A tryptophan on a helix of ClpS, the bacterial adapter protein of the ATP-dependent Clp protease, sits at the centre of this target site. An 80-residue minibinder faces it with its first and third helices.

Target sequence: MPTSLSPVRASTTTAPSPAGRVGQQLYPNYKVIVLNDDFNTFEHVANCLVQYIPHMTPDRAWQLTNQVHFEGQAIVWVGPQEPAELYHQQLLRAGLTMAPLEPS

Starting binder sequence: SKEVRKEFVKLMKKQAKEFEKELKEMLKEGGLDEELEKDIEEALKVIKKVEENEEDTEEIFNYFYDVMKKMHKIKKKLKQ

Predicted structure:
């Protein structure tokens, strides 16, 4: 088992982690990352997170939106490739600025 | 949705109050150059508009966006 027994989370309210995950690492995890931009409103970014990211609360979406603004980016979801591609595409289609989706 | 929008308004007001506390503490500690003090006082004026706005209209979101831009500028100057 290489390094990825569990994803490590930031210290505050974190994205829901896929439960455990096995040895699991037959398939790499992907990070869905939103980047800062100068044209989306905070409300729009936060609404998109609530709408498209599973188990996303308004409070956490607002915290992530602030992180995007102040730190330039935020990880909004981590998990298997197929869901990550779906969420990435949905957020991109909603007009958010997204980092390329890559295995982590 | 209107319920989620109301939650965002509540969060904006909470955050504005936290910014207000932070900026007032910075003014109390002193040692800030004149330009930074002016930036802080301007931010506090807009923060007050967020705190006092009782409507969930576009106006409070515009004030808050201005607060975020001003806070970003202030925090960037502090890193320098």
């Amino acid at each position: 088992m290489p390094t990825s027994l569990s994803p490590v989370r930031a210290s505050t309210t974190t994205a829901p982690s896929p439960a455990g995950r096995v040895g699991q690492q037959l398939y790499p995890n992907y990070k869905v990352i939103v980047l800062n931009d100068d044209f989306n409103t905070f409300e729009h970014v936060a609404n998109c997170l609530v709408q498209y990211i599973p188990h996303m609360t308004p409070d956490r979406a607002w915290q992530l939106t602030n992180q995007v603004h102040f730190e330039g980016q935020a990880i909004v979801w981590v998990g298997p490739q197929e869901p990550a591609e779906l969420y990435h595409q949905q957020l991109l289609r909603a007009g958010l600025t997204m980092a390329p989706l890559e295995p982590s | 949705s209107k319920e989620v929008r109301k939650e965002f308004v509540k969060l904006m007001k909470k955050q504005a109050k936290e910014f207000e506390k932070e900026l007032k503490e910075m003014l109390k500690e002193g040692g800030l150059d004149e330009e930074l003090e002016k930036d802080i006082e301007e931010a506090l004026k807009v923060i007050k508009k967020v705190e006092e706005n009782e409507e969930d209209t576009e106006e409070i979101f515009n004030y808050f966006y201005d607060v975020m831009k001003k806070m970003h500028k202030i925090k960037k100057k502090l890193k320098q």

All structures and binding effects described here are computed, and none is measured. Each step makes one or more swaps in the incumbent, the best design so far.

## Step 1: position 19

Binder Phe19, on helix 1, rests against target Phe70. What happens to binding on changing phenylalanine 19 to tryptophan?

Prediction: It likely goes down. The variant has no reliable modelled pose, so its contacts are unknown. The larger ring may fit poorly beside Phe70. Phe19 stays.

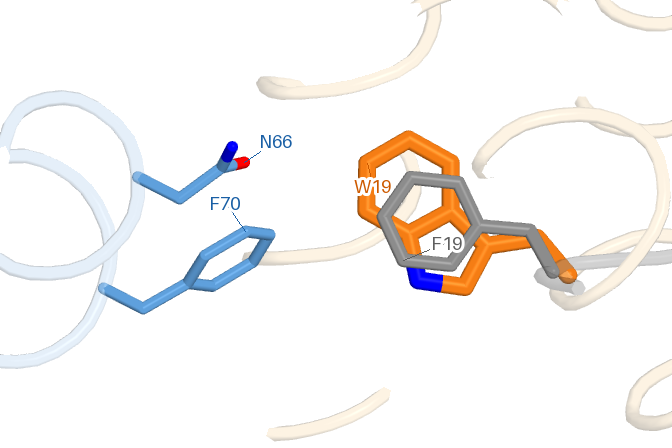
Phenylalanine 19 to tryptophan, with the old side chain gray, the new one orange, and target Asn66 and Phe70 blue. In every panel, a dashed line is a polar contact in that particular model; the text follows the consensus of the predictions, so the two can differ.

## Step 2: position 8

Binder Phe8, on helix 1, nestles among target Glu43, Ala46, Asn47, Pro58 and Trp62. Is phenylalanine 8 to tyrosine likely to harm binding?

Prediction: Yes, it is likely very harmful. No trustworthy pose emerges. Plausibly, this pocket offers the added hydroxyl neither room nor a hydrogen-bond partner. The swap is dropped.

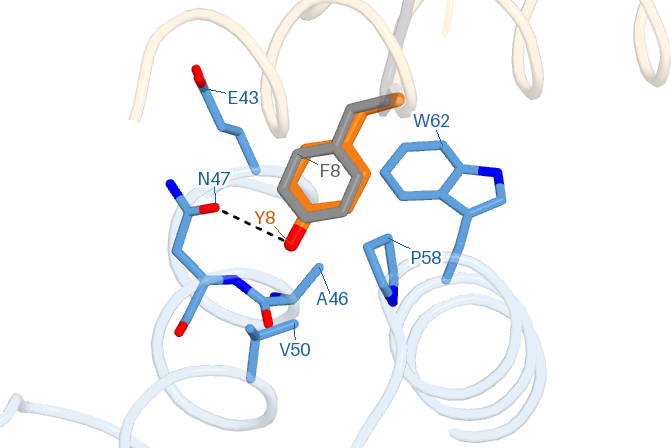
Phenylalanine 8 to tyrosine, among target Glu43, Ala46, Asn47, Pro58 and Trp62.

## Step 3: positions 8 and 61

Binder Phe61, on helix 3, touches target Glu43, which also borders the pocket around binder Phe8. Does pairing phenylalanine 8 to tyrosine with phenylalanine 61 to tyrosine make the binder stickier?

Prediction: No, it is expected to be far less sticky, and its placement is uncertain. Tyr8 alone could account for the loss, so this says little about Tyr61. Neither swap is kept.

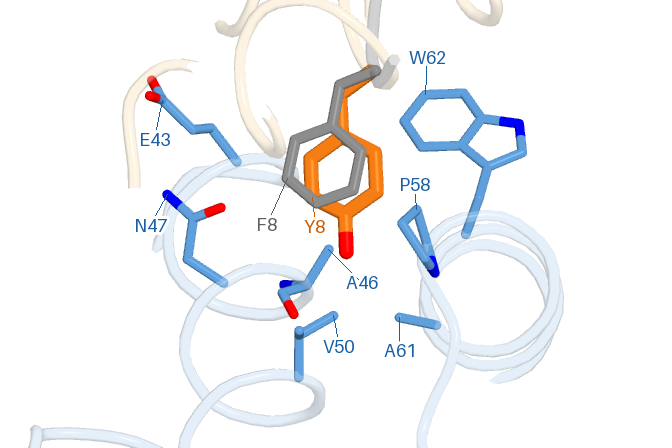
Phenylalanine 8 to tyrosine in the double variant, with target residues including Ala46, Pro58, Ala61 and Trp62.

## Step 4: position 15

Binder Gln15, on helix 1, hydrogen-bonds to target Trp62 and Asn66. Would glutamine 15 to glycine leave the design binding any differently from the incumbent?

Prediction: Yes, it is predicted to bind far more weakly, with no dependable pose. Glycine has no side chain to make those bonds and may also loosen the helix. Gln15 stays.

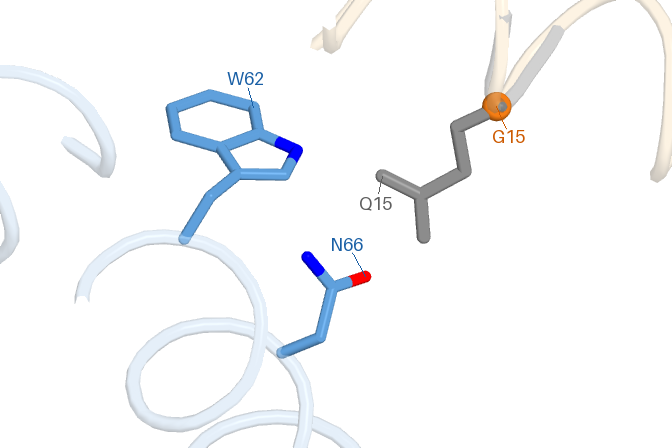
Glutamine 15 to glycine, laid onto the incumbent's pose beside target Trp62 and Asn66.

## Step 5: position 65

Binder Tyr65, on helix 3, leans on target Phe42. Which binds more strongly, the tyrosine 65 to serine variant or the incumbent?

Prediction: The variant appears far stronger and becomes the incumbent. Ser65 only grazes target Thr41 and Phe42, so added contact does not explain the gain. Perhaps a small polar side chain relieves crowding where the target's loop meets its helix.

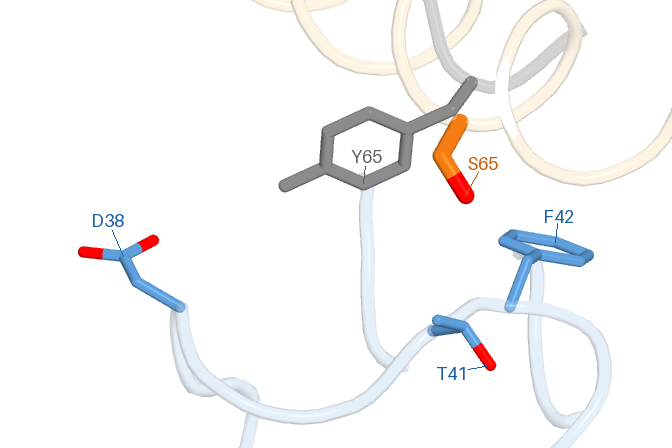
Tyrosine 65 to serine, near target Asp38, Thr41 and Phe42.

## Step 6: position 71

Binder Met71, on helix 3, lies against target Phe70. Does methionine 71 to phenylalanine do anything to binding?

Prediction: Yes, it weakens modelled binding. Phe71 still meets Phe70, but binder Phe19 and Lys75 lose touch with that ring. A rigid aromatic may displace neighbours that flexible methionine accommodates. Met71 stays.

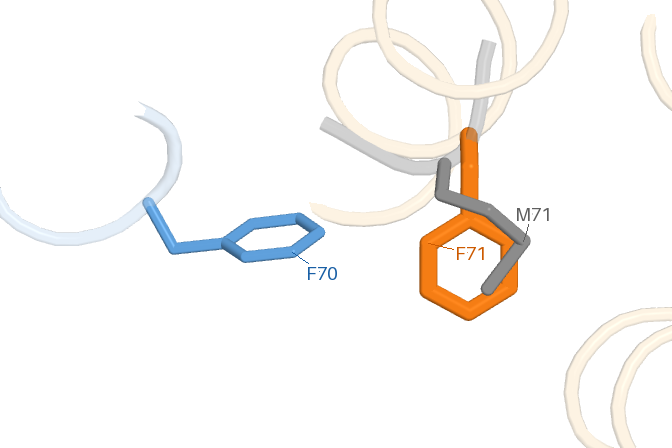
Methionine 71 to phenylalanine, beside target Phe70.

## Step 7: position 69

Binder Lys69, on helix 3, only brushes target His69. What happens to binding with lysine 69 to arginine?

Prediction: It likely stays put. Arg69 keeps the charge and the marginal contact, suggesting a peripheral position. Binder Val4 slips off target Val50 at no evident cost. The incumbent stands.

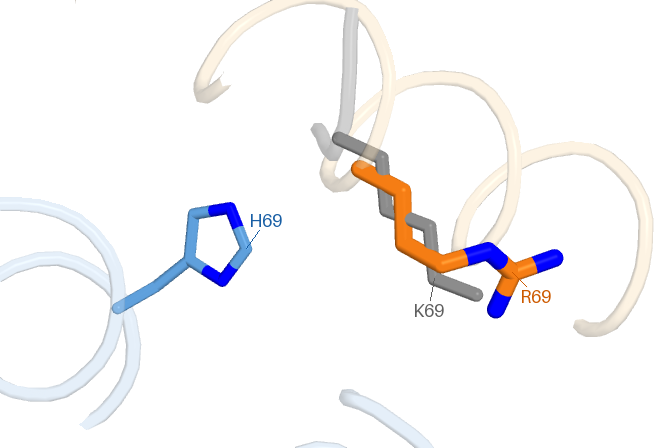
Lysine 69 to arginine, beside target His69.

## Step 8: position 61

Binder Phe61 sits against target Glu43. Is phenylalanine 61 to tyrosine, on its own, likely to harm binding?

Prediction: No, it is likely neutral. Tyr61 makes the same contact, and its hydroxyl can probably reach water. This fits Tyr8 being the problem in step 3. Phe61 is retained.

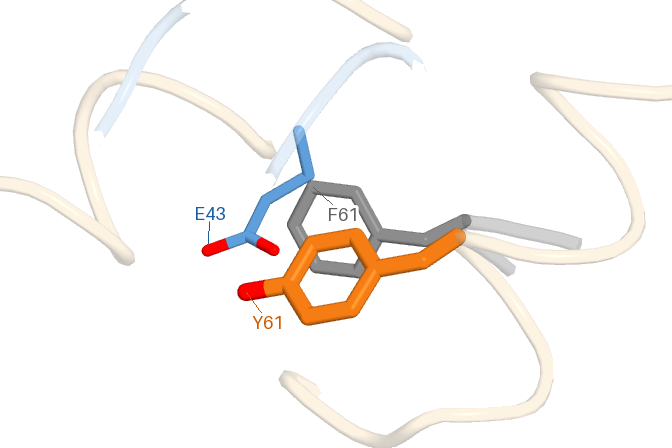
Phenylalanine 61 to tyrosine, beside target Glu43.

## Step 9: position 7

Binder Glu7, on helix 1, touches target Pro58. Does glutamate 7 to lysine make the binder stickier?

Prediction: No, it is expected to be about equally sticky. Lys7 still reaches Pro58, while binder Val4 loses target Val50. The sign of the charge seems to matter little here. Glu7 stays.

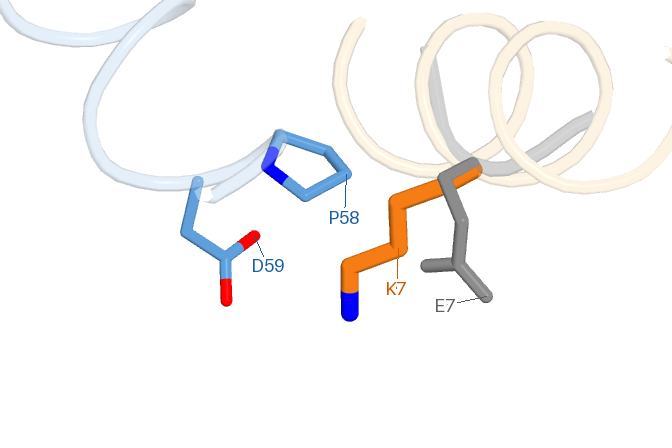
Glutamate 7 to lysine, near target Pro58 and Asp59.

## Step 10: position 7

Glutamate 7 to isoleucine removes the charge from the same binder contact with target Pro58. Would this variant bind any differently from the incumbent?

Prediction: No, computed binding is essentially unchanged. Ile7 also rests on Pro58, suggesting that the carbons of all these side chains serve equally well against the proline ring. The swap is not kept.

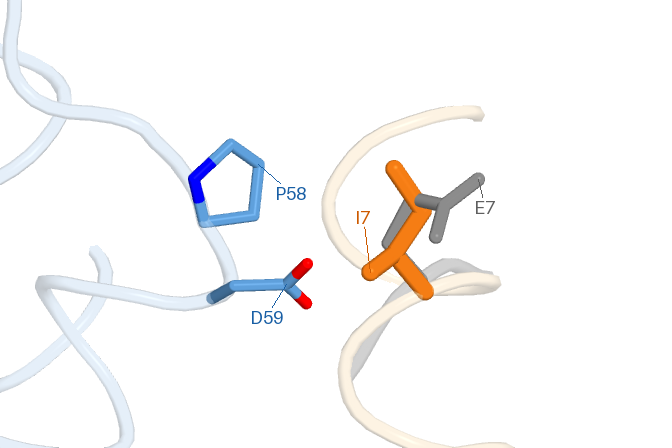
Glutamate 7 to isoleucine, near target Pro58 and Asp59.

## Step 11: position 11

Binder Leu11, on helix 1, presses against target Trp62. Which binds more strongly, the leucine 11 to asparagine variant or the incumbent?

Prediction: The incumbent, by a wide predicted margin. Asn11 still touches Trp62 and hydrogen-bonds to target Asp59, but binder Glu7 now sits close to that like-charged aspartate. The new bond probably cannot repay this repulsion and the poorer hydrophobic cover on the tryptophan. Leu11 stays.

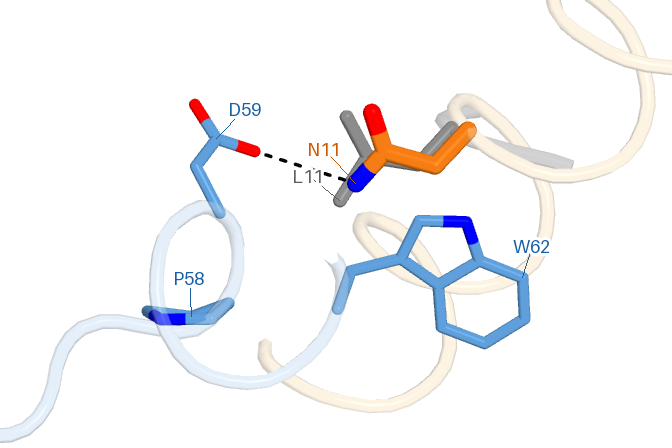
Leucine 11 to asparagine, with target Pro58, Asp59 and Trp62.

## Step 12: position 15

Binder Gln15 still hydrogen-bonds to target Trp62 and Asn66. Does glutamine 15 to isoleucine affect binding at all?

Prediction: Yes, it greatly weakens predicted binding, and the variant cannot be placed reliably. Isoleucine supplies bulk but no polar group, so lost hydrogen bonds are the likely cause. The swap is dropped.

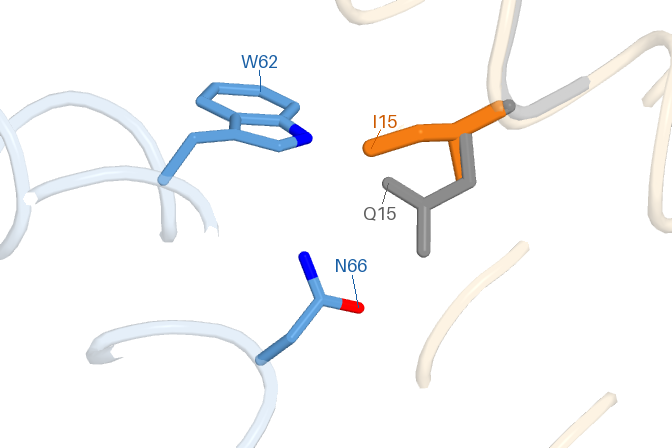
Glutamine 15 to isoleucine, laid onto the incumbent's pose beside target Trp62 and Asn66.

## Step 13: position 15

Glutamine 15 to leucine replaces the binder's amide at target Trp62 and Asn66 with another branched hydrocarbon. What happens to binding?

Prediction: It likely drops sharply, again with an uncertain pose. Leucine suits helices well, so helix stability alone is unlikely to explain the losses here. Gln15 stays.

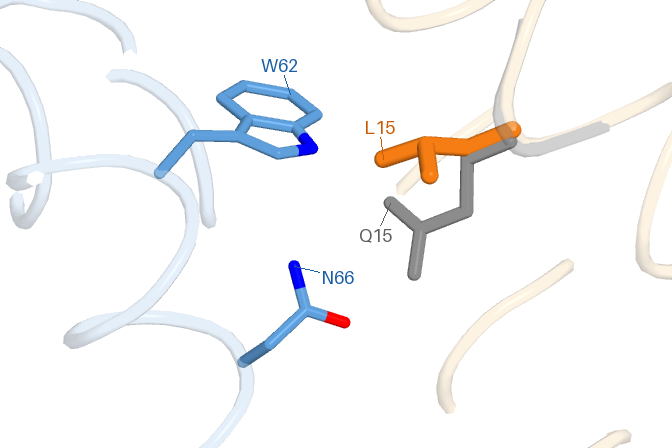
Glutamine 15 to leucine, laid onto the incumbent's pose beside target Trp62 and Asn66.

## Step 14: position 15

Glutamine 15 to methionine exchanges the binder's partner for target Trp62 and Asn66 for an unbranched chain of similar length. Is it likely to harm binding?

Prediction: Yes, it is likely very harmful, and no credible pose results. Since even similar reach and flexibility fall short, the amide itself appears to matter. The incumbent stands.

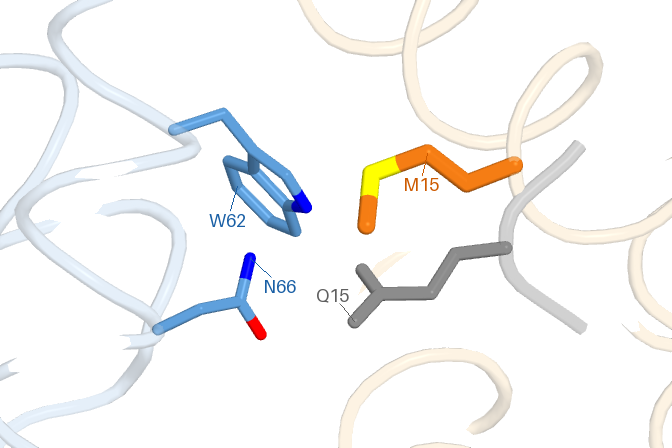
Glutamine 15 to methionine, beside target Trp62 and Asn66.

## Step 15: position 8

In the incumbent, binder Phe8 contacts target Ala46, Asn47, Pro58 and Trp62. Does phenylalanine 8 to isoleucine make the binder stickier?

Prediction: No, it is expected to be less sticky. Ile8 trades Pro58 for target Glu43. Binder Leu11 picks up target Pro58 and Asp59, binder Gln15 leans on Trp62, and binder Phe19 leaves target Phe70. Taken with tyrosine's result, this suggests a pocket matched to a plain phenyl ring. Phe8 stays.

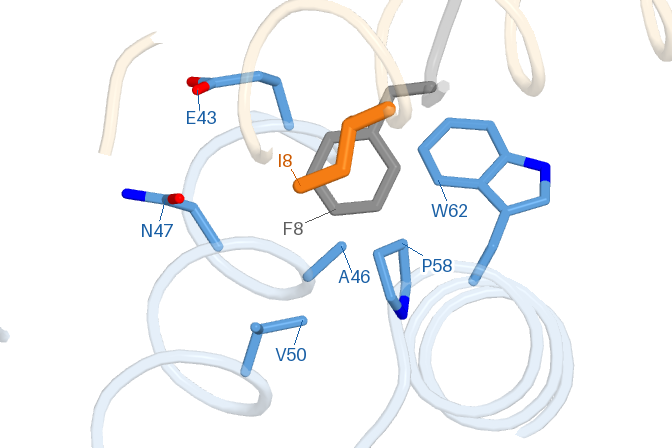
Phenylalanine 8 to isoleucine, among target Glu43, Ala46, Asn47, Pro58 and Trp62.

## Step 16: positions 68 and 72

On helix 3, binder Met68 touches target Phe42, His69 and Phe70, with a backbone hydrogen bond to His69. Binder His72 also touches His69. Does combining methionine 68 to valine with histidine 72 to valine do anything to binding?

Prediction: Yes, it strengthens modelled binding, and both swaps are carried forward. Val68 keeps the packing without the hydrogen bond, Val72 meets Phe70 instead of His69, and binder Leu11 gains target Asp59. Compact hydrophobic groups may suit this aromatic patch, but neither swap can be credited alone.

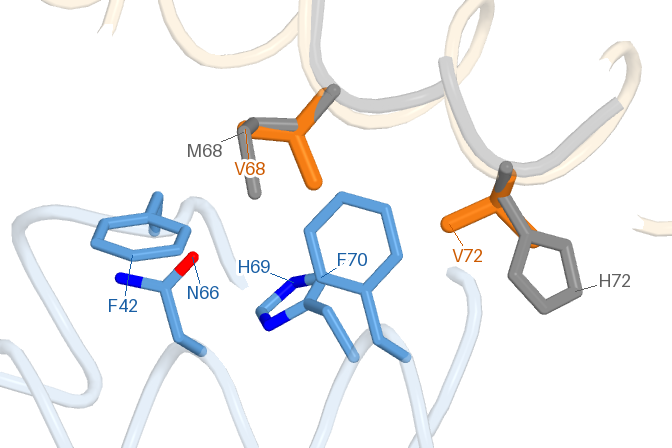
Methionine 68 to valine and histidine 72 to valine, with target Phe42, Asn66, His69 and Phe70.

## Step 17: position 12

Binder Met12, on helix 1, lies against target Trp62. Which binds more strongly, the methionine 12 to alanine variant or the incumbent?

Prediction: The variant appears stronger and becomes the incumbent. Ala12 still touches Trp62, while binder Phe8 gains target Glu43 and binder Ser65 settles against target Thr41. The smaller side chain may let both helices seat more closely.

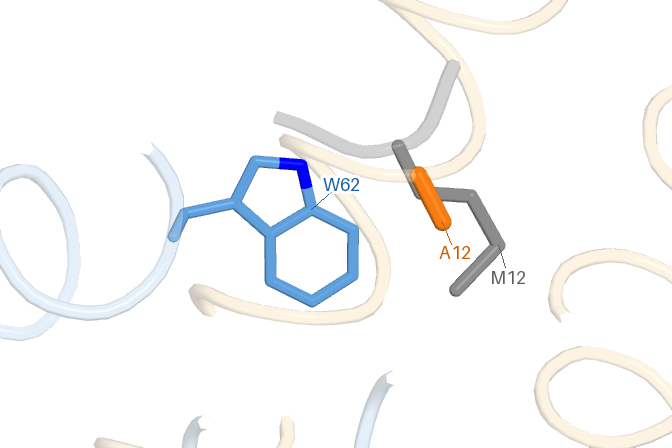
Methionine 12 to alanine, beside target Trp62.

## What the predictions favor

The best design carries Ala12, Ser65, Val68 and Val72. It is predicted to bind far better than the start, with a confidently modelled interface.

Final binder sequence: SKEVRKEFVKLAKKQAKEFEKELKEMLKEGGLDEELEKDIEEALKVIKKVEENEEDTEEIFNYFSDVVKKMVKIKKKLKQ

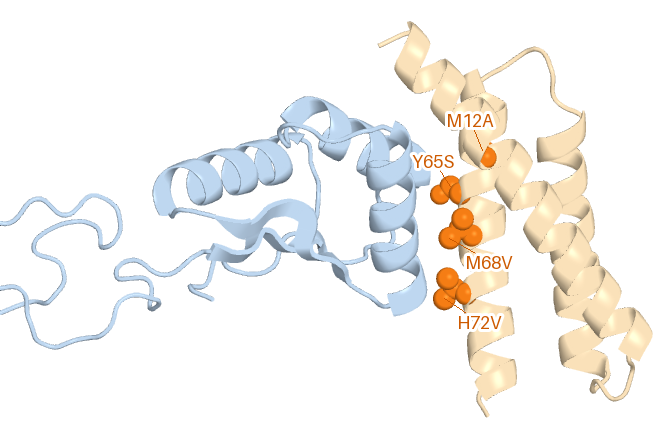
The final complex, with the target pale blue, the binder pale orange, and side chains that differ from the start as orange spheres.

On binder helix 1, the predictions favor surrounding target Trp62 with a plain phenyl ring at position 8, hydrophobic leucine at 11, small alanine at 12 and glutamine at 15, which hydrogen-bonds to both Trp62 and target Asn66. Binder Arg5 forms a salt bridge with target Glu43, though no swap tests it.

On helix 3, they favor small serine at 65, which in the final model hydrogen-bonds to the backbone of target Phe42. They also favor the valine pair at 68 and 72, which joins binder Phe19, Met71 and Lys75 around target Phe70.

Binder positions 7, 61 and 69 tolerate the swaps tried. The predictions argue against losing the amide at 15, placing tyrosine or isoleucine at 8, putting polar asparagine at 11, or adding aromatic bulk at 19 or 71.